# Recognition of a nucleoside diphosphate kinase regulator by a helical minibinder

The target was a nucleoside diphosphate kinase regulator from Bacillota, and the sequence used may represent one domain of the protein.

Target sequence: MRKEIFITASDKQKLEKLIMEASAYETYKKDNIKKLEEELQKATVVRQEKIPDNVVTMNSHVVLENMETGEKEDYTLVYPHDADVMNNKISIMAPIGTAMLGYQVDDIIEWPVPAGTIKFKILKIVFQPEANGNYEL

Starting binder, 93 residues: MKKLSSVDYYDAFEDIAKEVYEEHKDASVRMYIQAISIVYLVIEYYAENKDISILSVIKEKKEEFLKQANKKQRKFFEELFDRFLEKAEELEQ

The site included a target loop bearing T27, Y28 and K29, which faced the binder's first helix, and a hydrophobic surface of Y75, P95, I96, W111 and F120, which met the second. Target V85 and M86 lay against the third helix, and target P114 against the first and second.

All structures were computed, and every effect on binding was a judgment drawn from a modelled interface, not a measurement. Each mutant was made from the running best, initially the starting binder.

## 1. K18M

For K18M, predicted binding to the target was steady. Lysine and methionine at this first-helix position both rested on target P114. The hydrocarbon part of either side chain can cover a proline ring, so the charge appeared dispensable. The starting binder was retained.

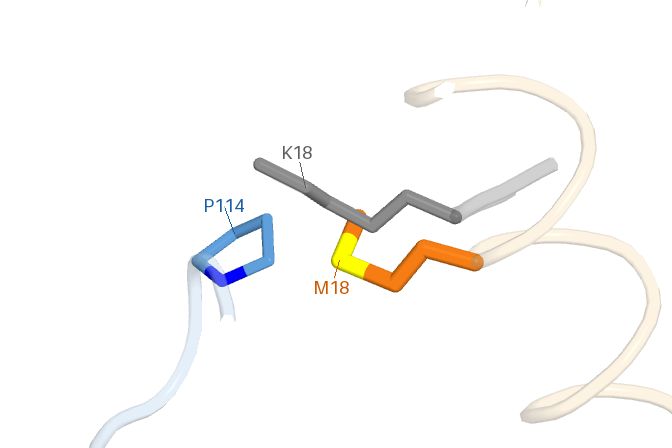
Binder K18M beside target P114, with the old side chain gray, the new one orange and the target blue. These views use one predicted model apiece and draw its polar contacts as dashes; only those that persist from model to model count as bonds in the text.

## 2. E22D, I33M, L41V and E44D

With E22D, I33M, L41V and E44D, engagement with the target was expected to be preserved. Binder D22 still met target P114, M33 occupied the same hydrophobic patch as isoleucine, and position 41 remained peripheral. The shorter D44 kept a hydrogen bond to target Y28 but no longer reached P80. Each substitution conserved chemical character, which may explain the tolerance, and none was kept.

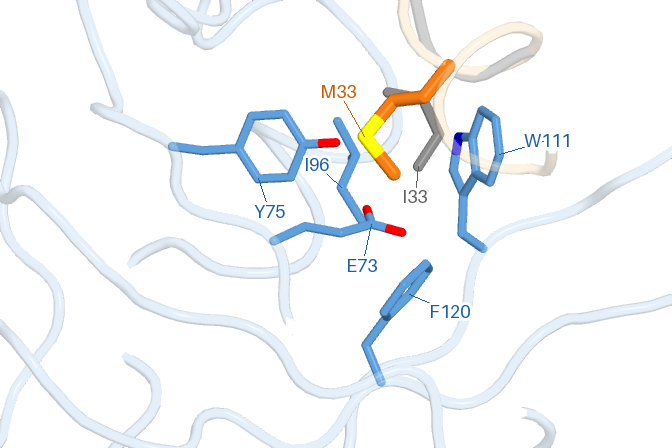
Binder I33M among target Y75, I96, W111 and F120.

## 3. V7N

By the model's reckoning, V7N made a stronger binder than the running best. Valine, early in the first helix, had only grazed the target loop. Asparagine formed hydrogen bonds to the backbone of target Y25, Y28 and K30. An amide can pair with exposed peptide groups as valine cannot, a plausible source of the gain, although contacts also shifted elsewhere. V7N was carried forward.

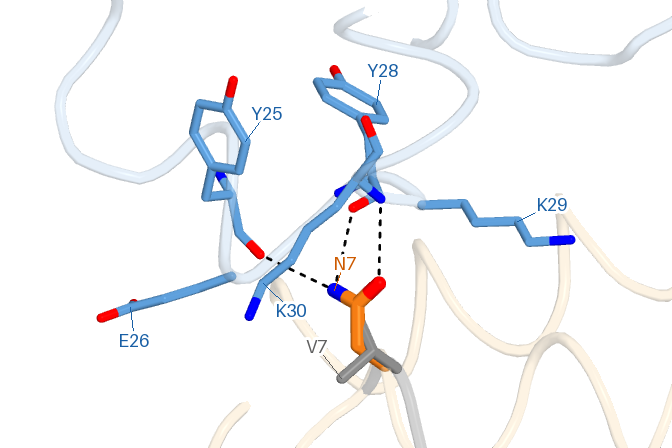
Binder V7N with target Y25, E26, Y28, K29 and K30.

## 4. S6A

For S6A, computed affinity stayed level with the running best. The serine, in the first helix, had been hydrogen-bonded to the backbone of target E26, whereas alanine merely brushed E26 and T27. That bond apparently contributed little, and serine stayed.

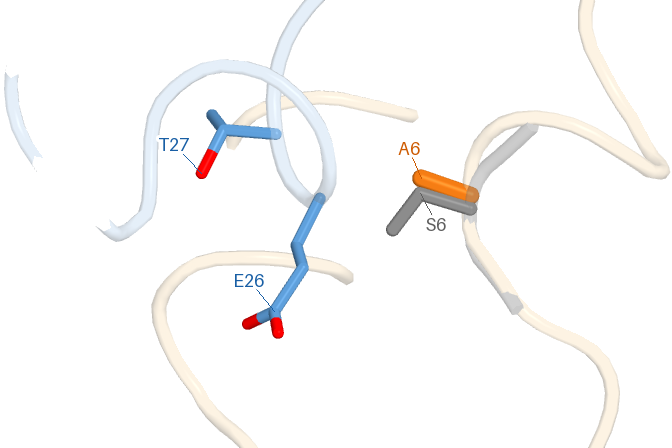
Binder S6A beside target E26 and T27.

## 5. I33V

For I33V, modelled binding held steady. In the second helix, valine kept contact with target Y75, I96 and W111 but fell short of F120, while binder R30 gained a salt bridge to target D74. Either the lost contact was minor or nearby adjustments offset it. Isoleucine was retained.

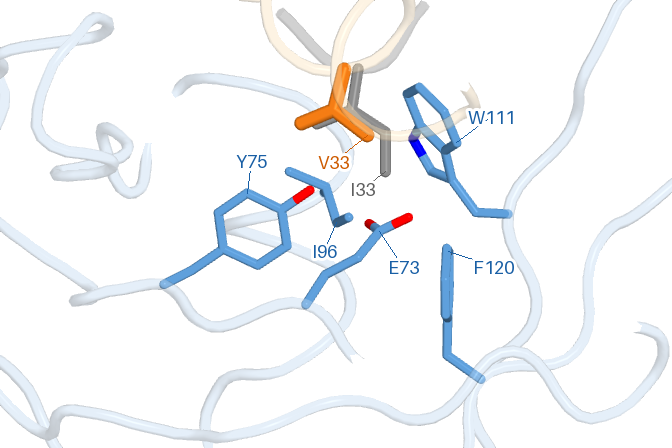
Binder I33V facing target Y75, I96, W111 and F120.

## 6. Y10Q

When the binder took on Y10Q, its predicted engagement was enhanced. The first-helix tyrosine had bonded to the backbone of target T27 and leaned on Y28 and K29. Glutamine instead formed hydrogen bonds to target N32 and the K29 backbone.

Binder N7 also rearranged, trading its bonds to target Y25, Y28 and K30 for contacts with E26. The slimmer polar side chain may have let helix and loop fit together better. Y10Q joined V7N in the running best.

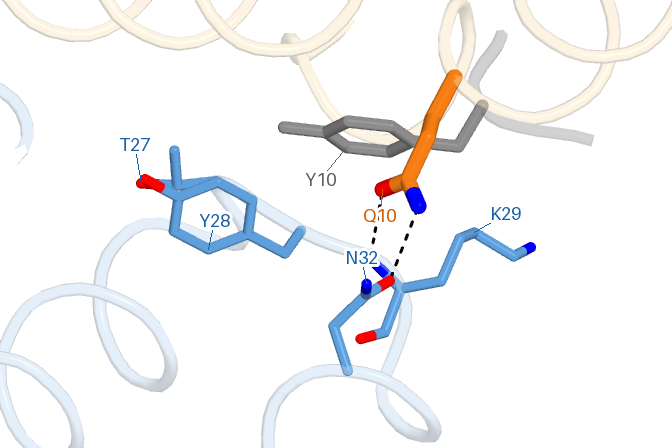
Binder Y10Q with target T27, Y28, K29 and N32.

## 7. N7D, E22Q, R30N and Q68Y

The model rated the mutant carrying N7D, E22Q, R30N and Q68Y as good a binder as the running best. Binder D7 kept the main-chain bonds to the loop but brought a negative charge near target E26. Binder N30 bonded to target Y75 in place of N88, while positions 22 and 68 kept their neighbors. New hydrogen bonds elsewhere may have balanced any repulsion. The set was not kept.

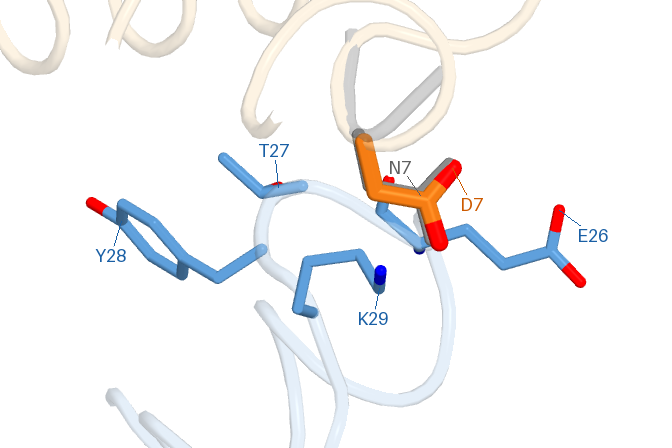
Binder N7D against target E26, T27, Y28 and K29.

## 8. R30G

For R30G, predicted affinity stayed level. The second-helix arginine had lain against target E73 and bonded to N88, whereas glycine offered only a main-chain hydrogen bond to E73. The long side chain thus seemed inessential, though it remained in the running best.

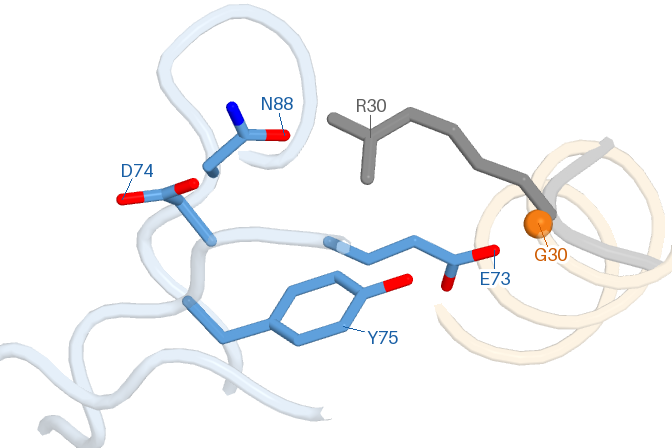
Binder R30G near target E73, D74, Y75 and N88.

## 9. Q34F

For Q34F, computed binding was unchanged. Both side chains touched target V85 from the second helix, and binder F77 gained contact with target M86. The aromatic ring itself found no new partner, perhaps explaining why added hydrophobicity brought no benefit. Glutamine stayed.

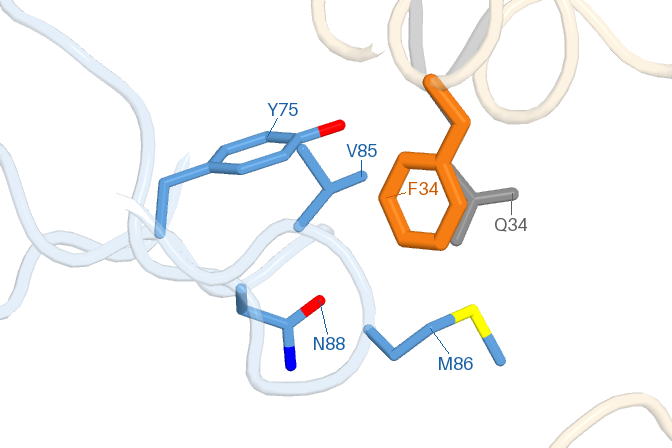
Binder Q34F near target Y75, V85, M86 and N88.

## 10. E44Y

With E44Y, engagement was predicted to be preserved. The second-helix glutamate had formed hydrogen bonds to target Y28 and S91. Tyrosine gave these up and lay against target P80 and H81, an apparently even exchange of polar bonds for ring packing. The substitution was not adopted here.

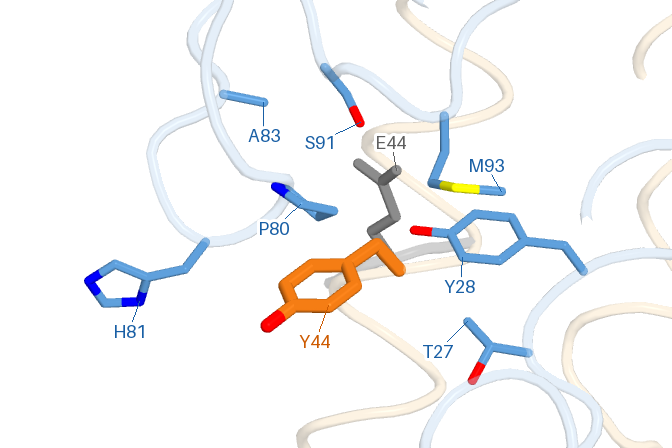
Binder E44Y among target Y28, P80, H81 and S91.

## 11. L41D, I43L, E44Y and Q68M

By the model's reckoning, L41D, I43L, E44Y and Q68M together made a stronger binder than the running best. In the third helix, M68 settled against target M86, which glutamine had scarcely reached. In the second, Y44 again met target P80 and H81, L43 kept contact with target Y28, and D41 gave up leucine's packing against target A83 and V85. Binder S5 also gained a hydrogen bond to target E26.

Because E44Y alone had been neutral, the gain presumably required at least one of its companions. Methionine packing was a plausible contributor, but no mutant isolated it. All four substitutions were carried forward.

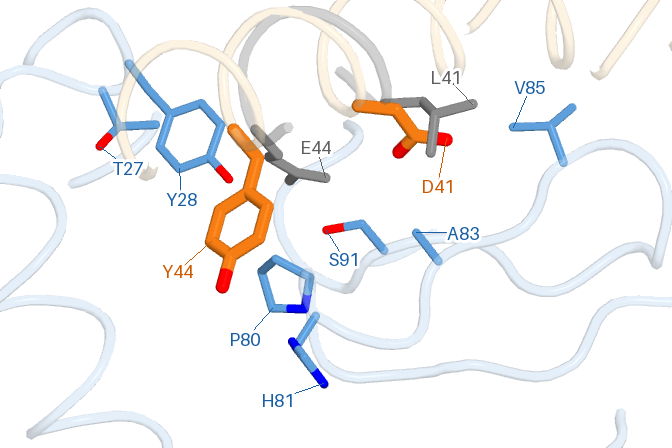
Binder E44Y and L41D with target Y28, P80, H81, A83, V85 and S91.

## 12. E48H

For E48H, modelled affinity stayed level with the new running best. Glutamate, late in the second helix, had only skimmed target Y25, whereas histidine lay against both E21 and Y25. Extra contact at this margin seemed to count for little, and glutamate was retained.

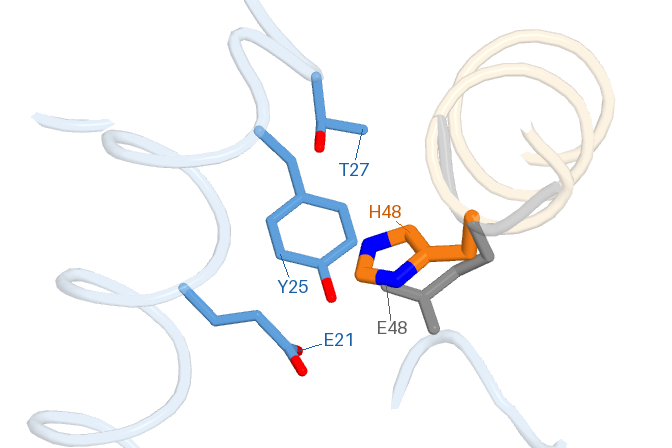
Binder E48H near target E21, Y25 and T27.

## 13. S37A

For S37A, predicted binding was steady. Serine in the second helix had sat loosely beside target V85, I90, A94 and I96, and alanine made closer contact with V85 and I90. A methyl group suits such nonpolar surroundings, so the contacts did not explain the lack of a gain. Serine stayed.

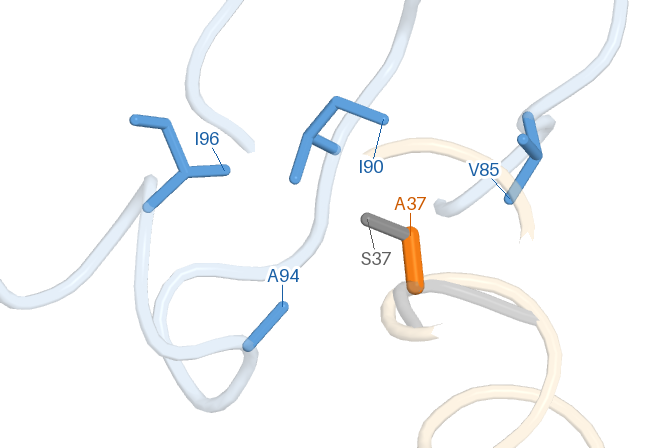
Binder S37A among target V85, I90, A94 and I96.

## 14. E22Q

When the binder took on E22Q, its engagement was expected to be preserved. Acid and amide both rested on target P114 from the first helix, suggesting that this contact did not depend on charge. The running best was unchanged.

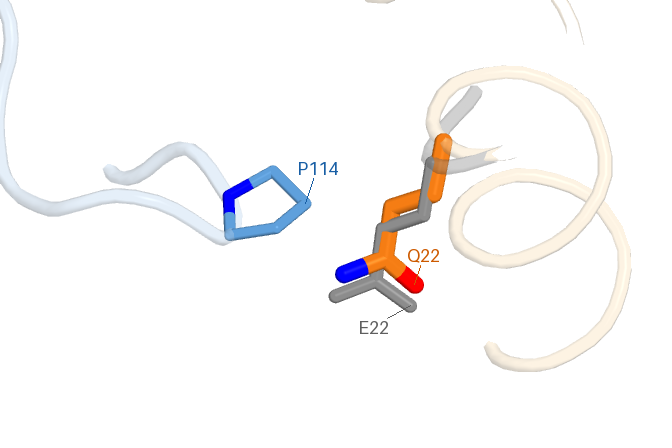
Binder E22Q beside target P114.

## 15. D11Y, E22Q, R30I and A47L

The model judged the mutant with D11Y, E22Q, R30I and A47L a weaker binder than the running best. Binder Y11 lost aspartate's salt bridge to target K29, although binder E14 formed one instead. Binder I30 lost the hydrogen bond to target N88, the bulkier L47 still met target T27, and binder S5 and N7 lost bonds to target E26.

E22Q alone had been neutral, as had removal of the R30 side chain in an earlier background. Disturbance at the target loop by D11Y or A47L was therefore a reasonable but unproven explanation. The set was discarded.

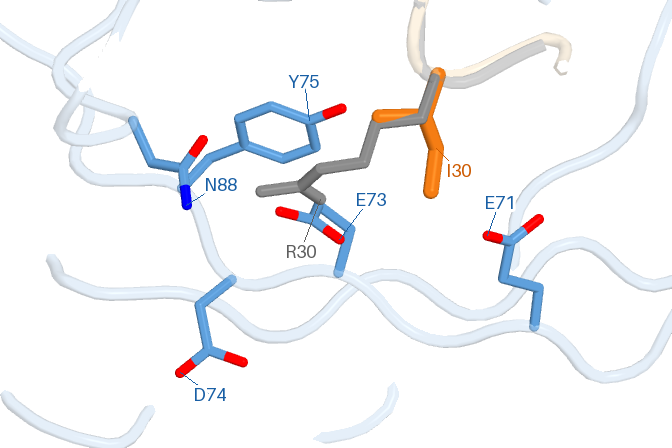
Binder R30I near target E71, E73, D74, Y75 and N88.

## 16. N7S, I33V, Q34K and I52K

For the mutant with N7S, I33V, Q34K and I52K, computed affinity stayed level. Binder S7 bonded to the backbone of target E26 and T27, suggesting that another small polar residue could serve there. Binder V33 again lost target F120, K34 added a hydrogen bond to target N88, and K52, in a loop, made no lasting contact. None was kept.

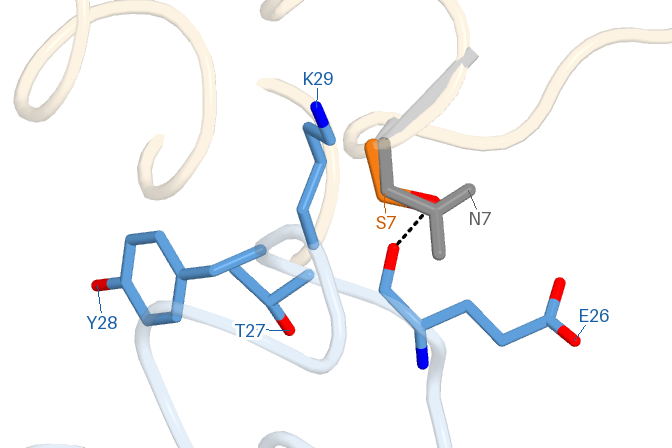
Binder N7S against target E26, T27, Y28 and K29.

## 17. S5K

For S5K, modelled binding held steady. Just before the first helix, lysine replaced serine's hydrogen bond to target E26 with a salt bridge. Ion pairs must compete with hydration, which may have left little net benefit. Serine was retained.

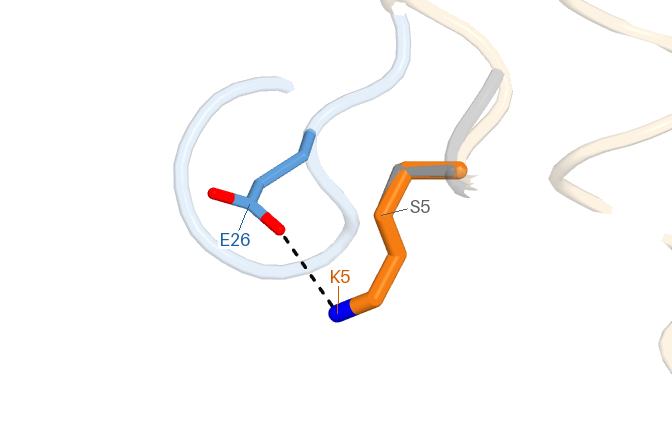
Binder S5K beside target E26.

## 18. E22R, L43M, Y44D and Y45M

With E22R, L43M, Y44D and Y45M, predicted engagement was impaired. Binder R22 and M43 kept their contacts with target P114 and Y28, respectively, and position 45 had no stable partner on the target. Binder D44 bonded to target Y28 and S91 but lost H81. Meanwhile, binder D41 came close to the like-charged target D84, and binder S5 let go of target E26.

Aspartate at 44 had been tolerated in mutant 2, where position 41 was valine. Having acids at both positions may therefore have been unfavorable, though the other substitutions could not be excluded as causes. The set was rejected.

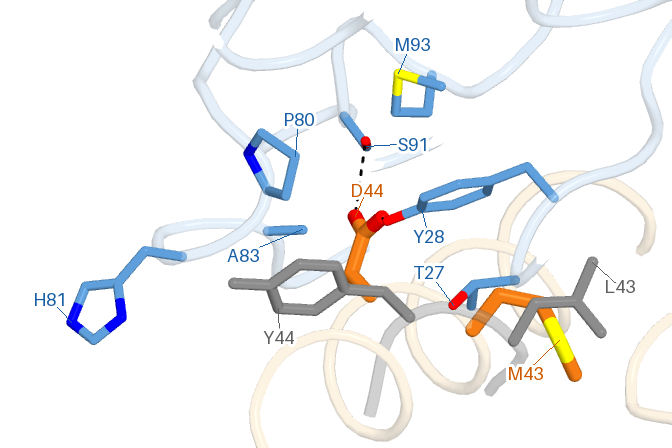
Binder Y44D and L43M with target Y28, P80, H81 and S91.

## 19. S6A

By the model's reckoning, S6A in this background gave as good a binder as the running best. Alanine lost serine's hydrogen bond to the backbone of target T27 but still lay against that residue. As in mutant 4, the hydroxyl seemed dispensable, and the substitution was not kept.

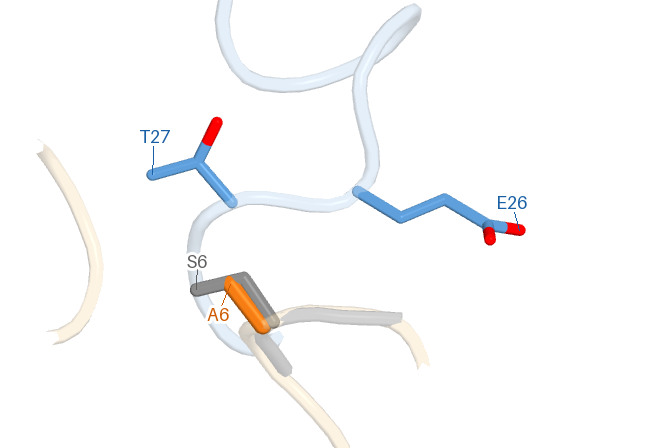
Binder S6A with target E26 and T27.

## The resulting binder and the target's preferences

The best design was mutant 11, which carried V7N, Y10Q, L41D, I43L, E44Y and Q68M. It was predicted to be far better than the starting binder, and its interface was modelled with confidence.

Final sequence: MKKLSSNDYQDAFEDIAKEVYEEHKDASVRMYIQAISIVYDVLYYYAENKDISILSVIKEKKEEFLKMANKKQRKFFEELFDRFLEKAEELEQ

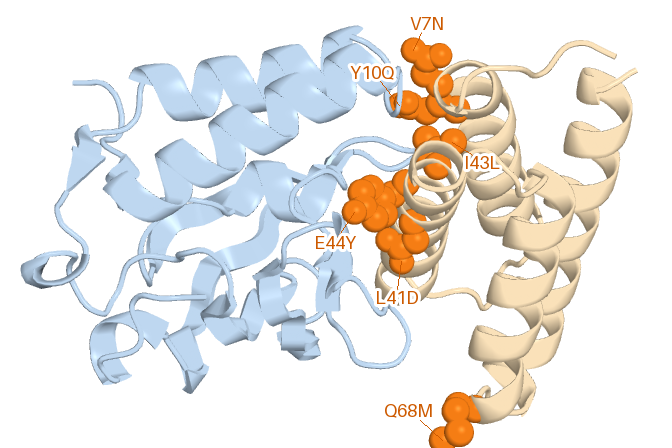
The final complex, with the target pale blue, the binder pale orange and side chains that differ from the start as orange spheres.

The predictions most clearly favored compact polar side chains facing the target segment from E26 to N32. Asparagine at binder position 7 and glutamine at 10 each helped as single substitutions, apparently by hydrogen bonding, much of it to the target backbone.

The hydrophobic center rested on binder Y32, I33, I36 and Y40, set against the surface around target P95, I96 and W111. Of these binder positions only 33 was varied, and it accepted other nonpolar residues. On the flanks, the predictions favored binder Y44 against target P80 and H81 and binder M68 against target M86, as part of a set with D41 and L43.

Binder positions 5, 6, 18, 22, 30, 34, 37 and 48 tolerated single substitutions without predicted gain, even where contacts were added. The changes to avoid were less certain, because they came in groups: replacing binder D11 opposite target K29 while enlarging A47, and exchanging the ring at binder position 44 for an acid when D41 already lay near target D84.